Biochemist: The target is immunity protein 50 of a polymorphic toxin system, from Phyllobacterium: MIDNSQEYFSIKGIEYKGRFELNEIHDDQNGFLVIIEDENKVIYRIEWPEWVLSYRKCDESDRLLLIGELSEKDLLQYVFVECKNSKYIKWISEQKHGIELEDSKHIIISTSNDIIDVICYELPTISIVNGN

The starting nanobody, numbered sequentially along its chain, is: QVQLVESGGRLVQTGGSLRLSCAASGDTSSIKAMGWFRQAPGKEREFVAAIRWAGGITYYADSVAGRFTISRDNAKNTVALQMNSLKPEDTAIYYCAALADGIHAPPEIYWGQGTQVTVSS

In silico complex, binder last:
Amino acid sequence: MIDNSQEYFSIKGIEYKGRFELNEIHDDQNGFLVIIEDENKVIYRIEWPEWVLSYRKCDESDRLLLIGELSEKDLLQYVFVECKNSKYIKWISEQKHGIELEDSKHIIISTSNDIIDVICYELPTISIVNGN
Amino acid sequence: QVQLVESGGRLVQTGGSLRLSCAASGDTSSIKAMGWFRQAPGKEREFVAAIRWAGGITYYADSVAGRFTISRDNAKNTVALQMNSLKPEDTAIYYCAALADGIHAPPEIYWGQGTQVTVSS
């Protein structure tokens, strides 16, 4: 059987690094929004203006598996990571009776206390609110 | 800083059992979870098991579920991995890992130096 393990990569164009804290998650009529804050108190808005297919938020202490895998690939410094061969996407496909989710992406937002997985078709738009 | 020292790796027969220990020292009050990874020759390191400090919730890789049990010794900042029904495929260097509190920082993970487990037929 060809390897069915998840693979992780940094995301070209949104290669933000450093220590961030999750402040807010909003899922409403204006789309999906994640707000994170860096160590200098700069606020970043991470937006999908229409919708995302699915998301989940976990405390980092429940994700040692992911953190260990990212560490082995030297990816812990990145806030945004893409997961290929995603078991999460596979799970969603199974809920749809095996309908393939072509061109869907599994984006991981890694922060100091929380990890957010987002299944989407587009990369988010990132903007800075406080002083940049 | 957290330091981790594994012990208990050795040669055992297929179907046998083995208990690994990992003792944490240093700033152990910051630990949020501990667990085990393993690396077989020519393979990437893979997750084996974890235990969350708060609540004692455990997680296992599918390949070891039902055979391995992770536990925490509350008095000693030590985790153990009880490995039963061992198979040759379990042969690997077993690494202890600790996830530390990163309230305003990326998750910090600390690694032990590893202990060799060899399962012979």
């Amino acid at each position: 059987m060809i390897d069915n393990s998840q693979e992780y990569f940094s995301i070209k164009g949104i290669e933000y690094k450093g220590r961030f804290e999750l402040n807010e998650i909003h899922d409403d009529q204006n789309g999906f929004l994640v707000i994170i804050e860096d160590e200098n108190k700069v606020i970043y808005r991470i937006e999908w203006p229409e919708w995302v297919l699915s998301y989940r938020k976990c405390d980092e202490s429940d994700r040692l598996l992911l953190i260990g895998e990212l560490s082995e690939k030297d990816l812990l410094q990145y806030v945004f990571v893409e997961c290929k061969n995603s078991k999460y996407i596979k799970w969603i496909s199974e809920q749809k009776h095996g309908i393939e989710l072509e061109d869907s992406k599994h984006i991981i937002i890694s922060t100091s206390n929380d990890i957010i997985d987002v299944i989407c078709y587009e990369l988010p738009t990132i903007s800075i609110v406080n002083g940049n | 800083q957290v330091q981790l020292v594994e012990s208990g790796g050795r040669l055992v027969q297929t179907g046998g059992s083995l208990r690994l220990s990992c003792a944490a020292s240093g700033d152990t009050s910051s630990i949020k979870a501990m667990g085990w990874f393993r690396q077989a020759p020519g393979k990437e390191r893979e997750f084996v098991a974890a235990i969350r400090w708060a609540g004692g919730i455990t997680y296992y890789a599918d390949s070891v579920a039902g055979r391995f049990t992770i536990s925490r010794d509350n008095a000693k900042n030590t985790v153990a991995l009880q490995m039963n029904s061992l198979k040759p495929e379990d042969t690997a260097i077993y690494y202890c890992a600790a996830l530390a509190d990163g309230i305003h920082a990326p998750p910090e993970i600390y690694w032990g130096q590893g202990t060799q487990v060899t399962v012979s037929s």

Structural biologist: None of these binders has been made or tested, so every structure and binding effect is a prediction.

Biochemist: True or false: L99->F, in CDR3, makes the nanobody a weaker binder.

Structural biologist: True, it is predicted to be far weaker. The leucine rests against E60 and I67 on the target's helical face, and with phenylalanine no reliable complex emerges. A rigid ring probably overfills the space.

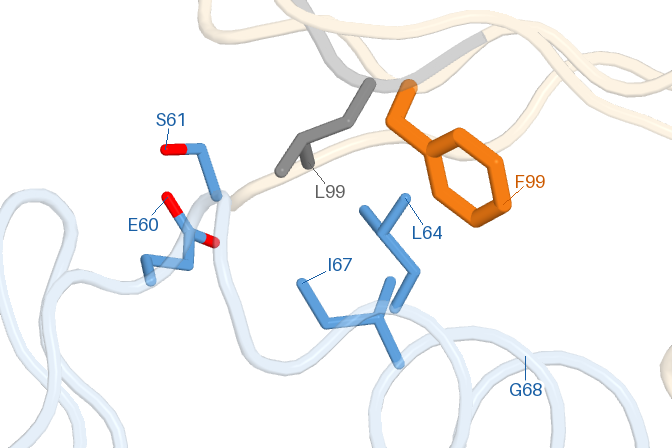
L99->F near target E60, L64 and I67, with the old side chain gray, the new one orange and target residues blue. The close-ups each come from a single predicted structure, whose polar contacts are dashed; the text counts only contacts that most of the models share.

Biochemist: Is the G102->K variant, also in CDR3, a poorer binder than the incumbent?

Structural biologist: No, it is modelled as equivalent. The glycine has no lasting contact. The lysine's backbone hydrogen-bonds to the target loop residue R19, and binder D101 gains a salt bridge to that arginine. These contacts don't explain the flat result, and the starting design stays.

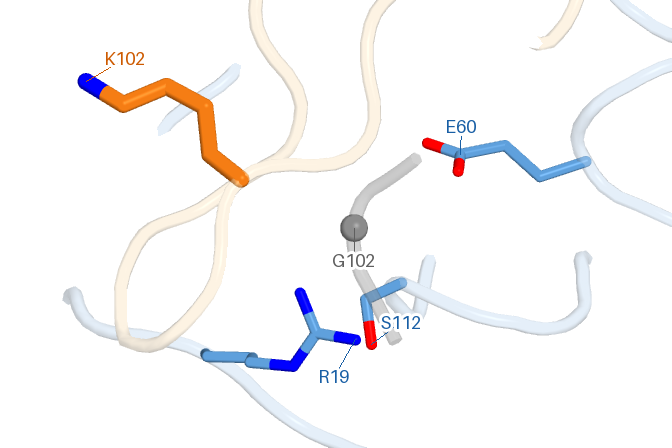
G102->K with target R19, E60 and S112.

Biochemist: Would R52->H, in CDR2, count as affinity-maturing?

Structural biologist: No, predicted affinity erodes sharply. The arginine forms salt bridges with target D59 and D62 and lies against S61 and D62. Histidine leaves the binding mode uncertain, presumably because it is too short and too rarely charged to serve this acidic patch.

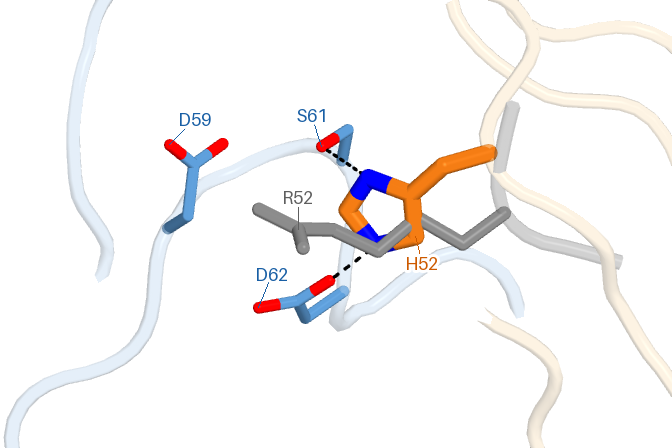
R52->H with target D59, S61 and D62.

Biochemist: Would P107->H, in CDR3, leave binding unaffected?

Structural biologist: No, computed binding rises. The proline sits against target E60 and I67. Histidine keeps that packing, reaches the strand residue I115, and hydrogen-bonds to the target's E60 and S110. Binder P106 also settles against target S110 and T111. A ring with polar nitrogens seems well suited to this mix of greasy and polar neighbours. This variant becomes the incumbent.

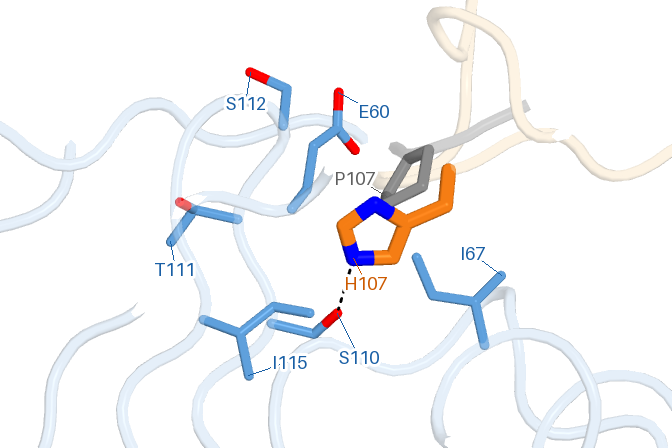
P107->H with target E60, I67, S110 and I115.

Biochemist: With that histidine in place, true or false: L99->F weakens binding.

Structural biologist: True, the predicted loss is again large. Leucine still nestles against target E60 and I67, and phenylalanine again gives no dependable arrangement. The nearby histidine evidently does nothing to accommodate it.

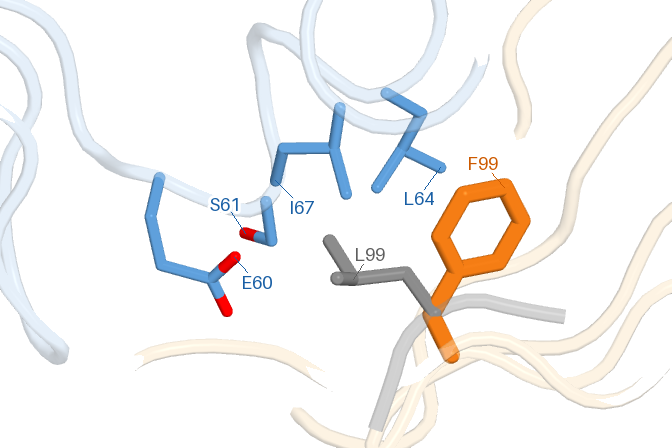
L99->F with target E60, S61, L64 and I67.

Biochemist: Is the G35->I variant, in CDR1, a poorer binder than the incumbent?

Structural biologist: Yes, far poorer in the prediction. The glycine only grazes target L64, and with isoleucine the nanobody cannot be placed with confidence. Having no side chain here may be what leaves room for that leucine.

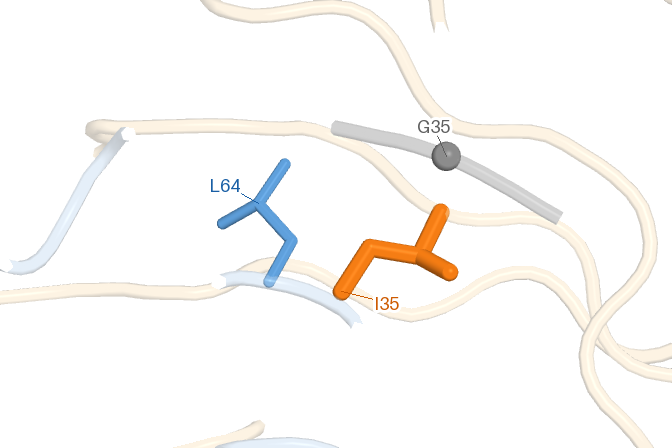
G35->I with target L64.

Biochemist: Would H104->S, in CDR3, mature affinity?

Structural biologist: Yes, predicted affinity improves. The histidine brushes the target loop residues G18, R19 and E39, while serine brushes only G18 and R19. Nothing new forms, so the contacts don't account for the gain. The edit is carried forward alongside P107->H.

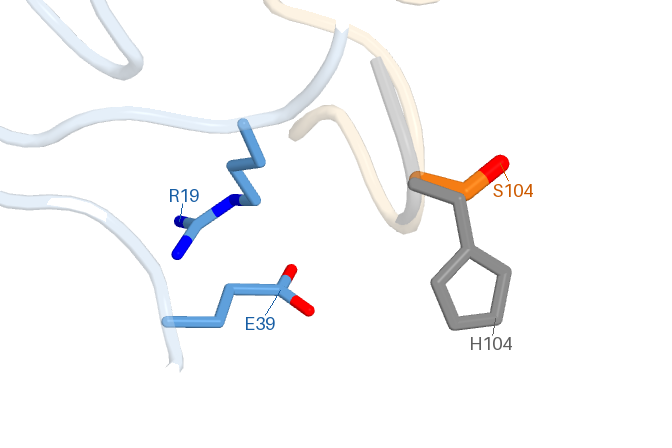
H104->S with target R19 and E39.

Biochemist: Would G35->D, back in CDR1, leave binding unchanged?

Structural biologist: No, modelled binding drops steeply. Glycine's faint contact with target L64 gives way to a complex too uncertain to interpret. Burying a charge beside leucine would be costly, but since greasy isoleucine fares badly too, lack of space is the likelier common cause.

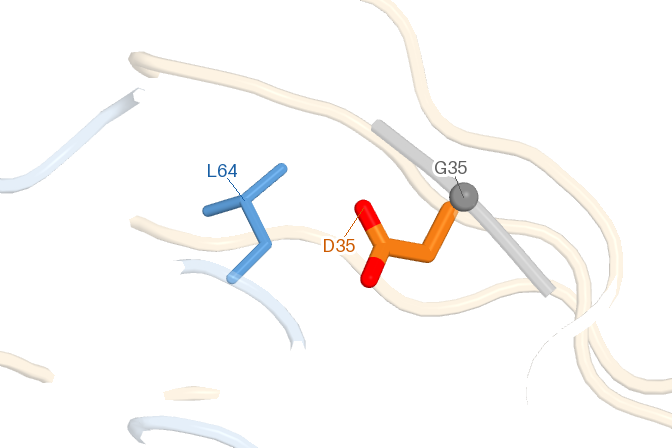
G35->D with target L64.

Biochemist: True or false: P106->I, in CDR3, makes a weaker binder.

Structural biologist: False, its predicted binding barely shifts. The proline lies against target G18, Q77 and S110. Isoleucine lies against the target's Q77, Y78, V79 and T111, with a backbone hydrogen bond to its S112. Binder A105 gains a backbone hydrogen bond to target R19, and binder H107 meets target L76. The loop appears to trade one fit for a comparable one, and proline stays.

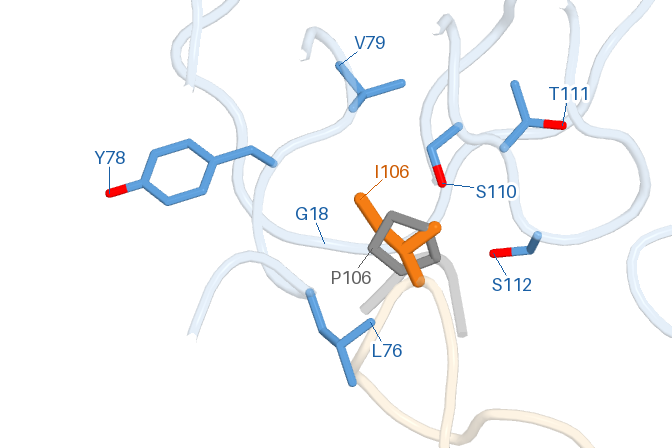
P106->I with target G18, Y78, V79, T111 and S112.

Biochemist: Does A33->L, in CDR1, give a poorer binder than the incumbent?

Structural biologist: Yes, a much poorer one is predicted. Alanine fits against S61 on the target helix, whereas leucine yields no trustworthy docking. I infer that the gap takes a methyl group but not a long, branched side chain.

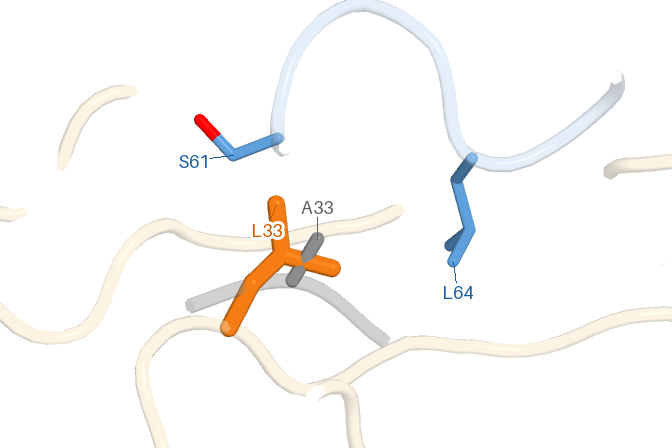
A33->L with target S61 and L64.

Biochemist: Is I109->Y, in CDR3, an affinity-maturing edit?

Structural biologist: No, it erodes computed affinity. Isoleucine covers target L64 and I67. Tyrosine keeps both, extends to target G68 and S71, and hydrogen-bonds to the L64 backbone. But binder F37 loses target L64, binder P106 loses target Q77, and binder H107 no longer packs against target S110. The ring seems to make its own contacts by pushing its neighbours off theirs.

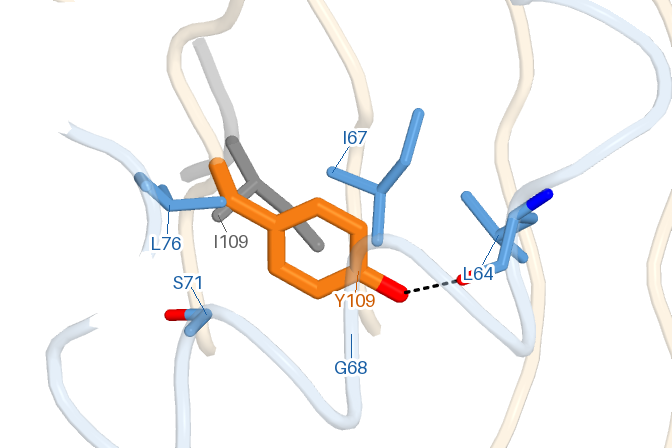
I109->Y with target L64, I67, G68 and S71.

Biochemist: Would G102->S, in CDR3, leave binding as it is?

Structural biologist: No, binding is expected to rise. In the current incumbent, the glycine backbone already hydrogen-bonds to target R19. Serine keeps that bond and adds one through its side chain. A short hydroxyl can accept a bond from arginine, which lysine's charged tip cannot, and that may explain the difference, although lysine was tried on an earlier background. This variant is the new incumbent.

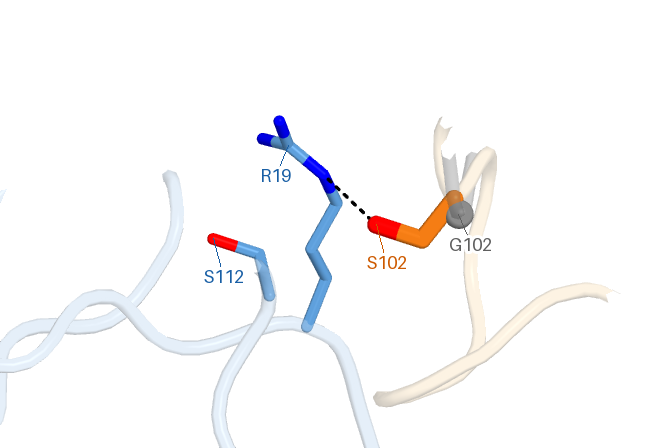
G102->S with target R19 and S112.

Biochemist: True or false: I103->S, next door, weakens binding.

Structural biologist: False, the prediction hardly moves. Isoleucine only skims target R19 and E39, and serine skims R19 alone. Neither side chain seems to contribute much, and the incumbent keeps isoleucine.

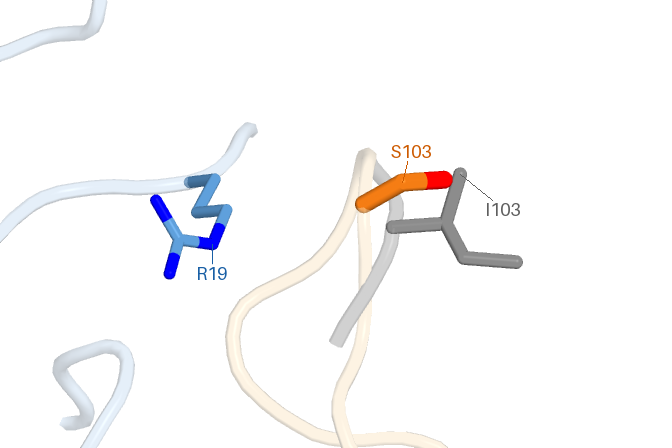
I103->S with target R19.

Biochemist: Is the I109->W variant, in CDR3, a poorer binder than the incumbent?

Structural biologist: Yes, it is modelled as far poorer. Isoleucine's snug fit on target L64 and I67 is replaced by no credible bound structure. Tryptophan is bulkier than tyrosine and costs more, which suggests a size limit.

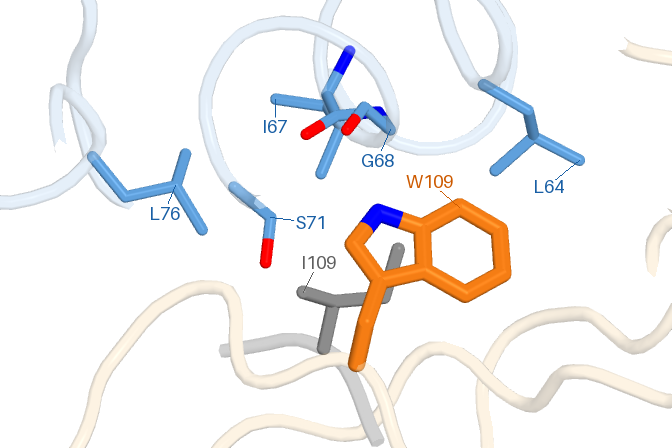
I109->W with target L64, I67, G68 and S71.

Biochemist: Would I57->L, in CDR2, mature affinity?

Structural biologist: No, predicted affinity stays flat. Neither residue keeps up any contact with the target, so rearranging the branch presumably matters little. Isoleucine stays.

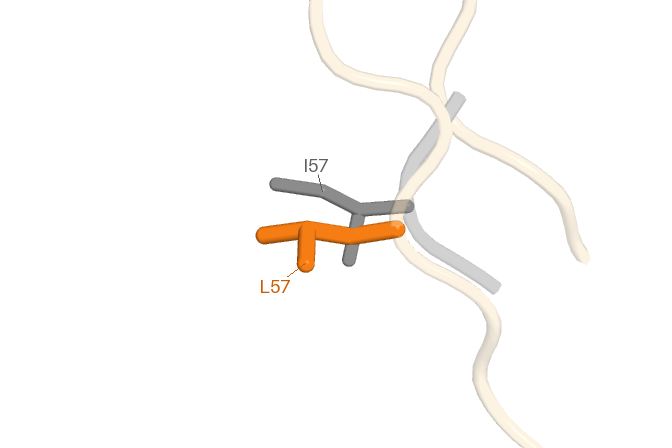
I57->L, with no target residue close enough to be drawn.

Biochemist: Which design comes out best overall?

Structural biologist: The one carrying P107->H, H104->S and G102->S, all in CDR3. It is predicted to bind far better than the start, with a confidently modelled interface.

Its sequence is: QVQLVESGGRLVQTGGSLRLSCAASGDTSSIKAMGWFRQAPGKEREFVAAIRWAGGITYYADSVAGRFTISRDNAKNTVALQMNSLKPEDTAIYYCAALADSISAPHEIYWGQGTQVTVSS

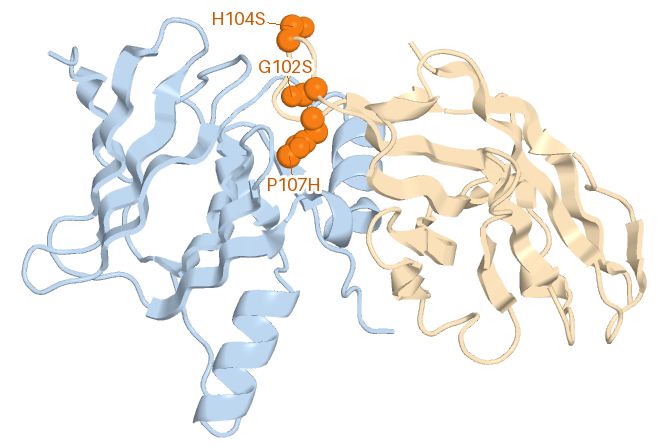
The whole final complex, with the target pale blue, the binder pale orange and the side chains that differ from the start as orange spheres.

Biochemist: So what does this target want from a binder?

Structural biologist: The predictions favor a close hydrophobic fit over the target's L64, L65, I67 and G68. Binder L99 and I109 supply medium-sized aliphatic side chains there, joined by A50 and the framework aromatics F37, F47 and W111.

Around that patch, they favor complementary charges, notably binder R52 reaching target D59 and D62. Binder Y59 also hydrogen-bonds to target D62, and binder K32, E44 and R45 pair with target E60, K73 and E72 respectively. Of these positions and the supporting hydrophobic ones, only 52, 99 and 109 were varied, so the others' roles rest on modelled contacts alone.

In CDR3, they favor well-placed polar groups: histidine at 107 linking target E60 and S110, and serine at 102 engaging target R19. Serine is also preferred to histidine at 104, for unclear reasons. Binder positions 57, 103 and 106 tolerate the substitutions tried.

What the predictions disfavor is shortening and neutralizing binder R52, or adding bulk against the target helix. That means avoiding aromatics at binder 99 and 109, and keeping alanine at 33 and glycine at 35.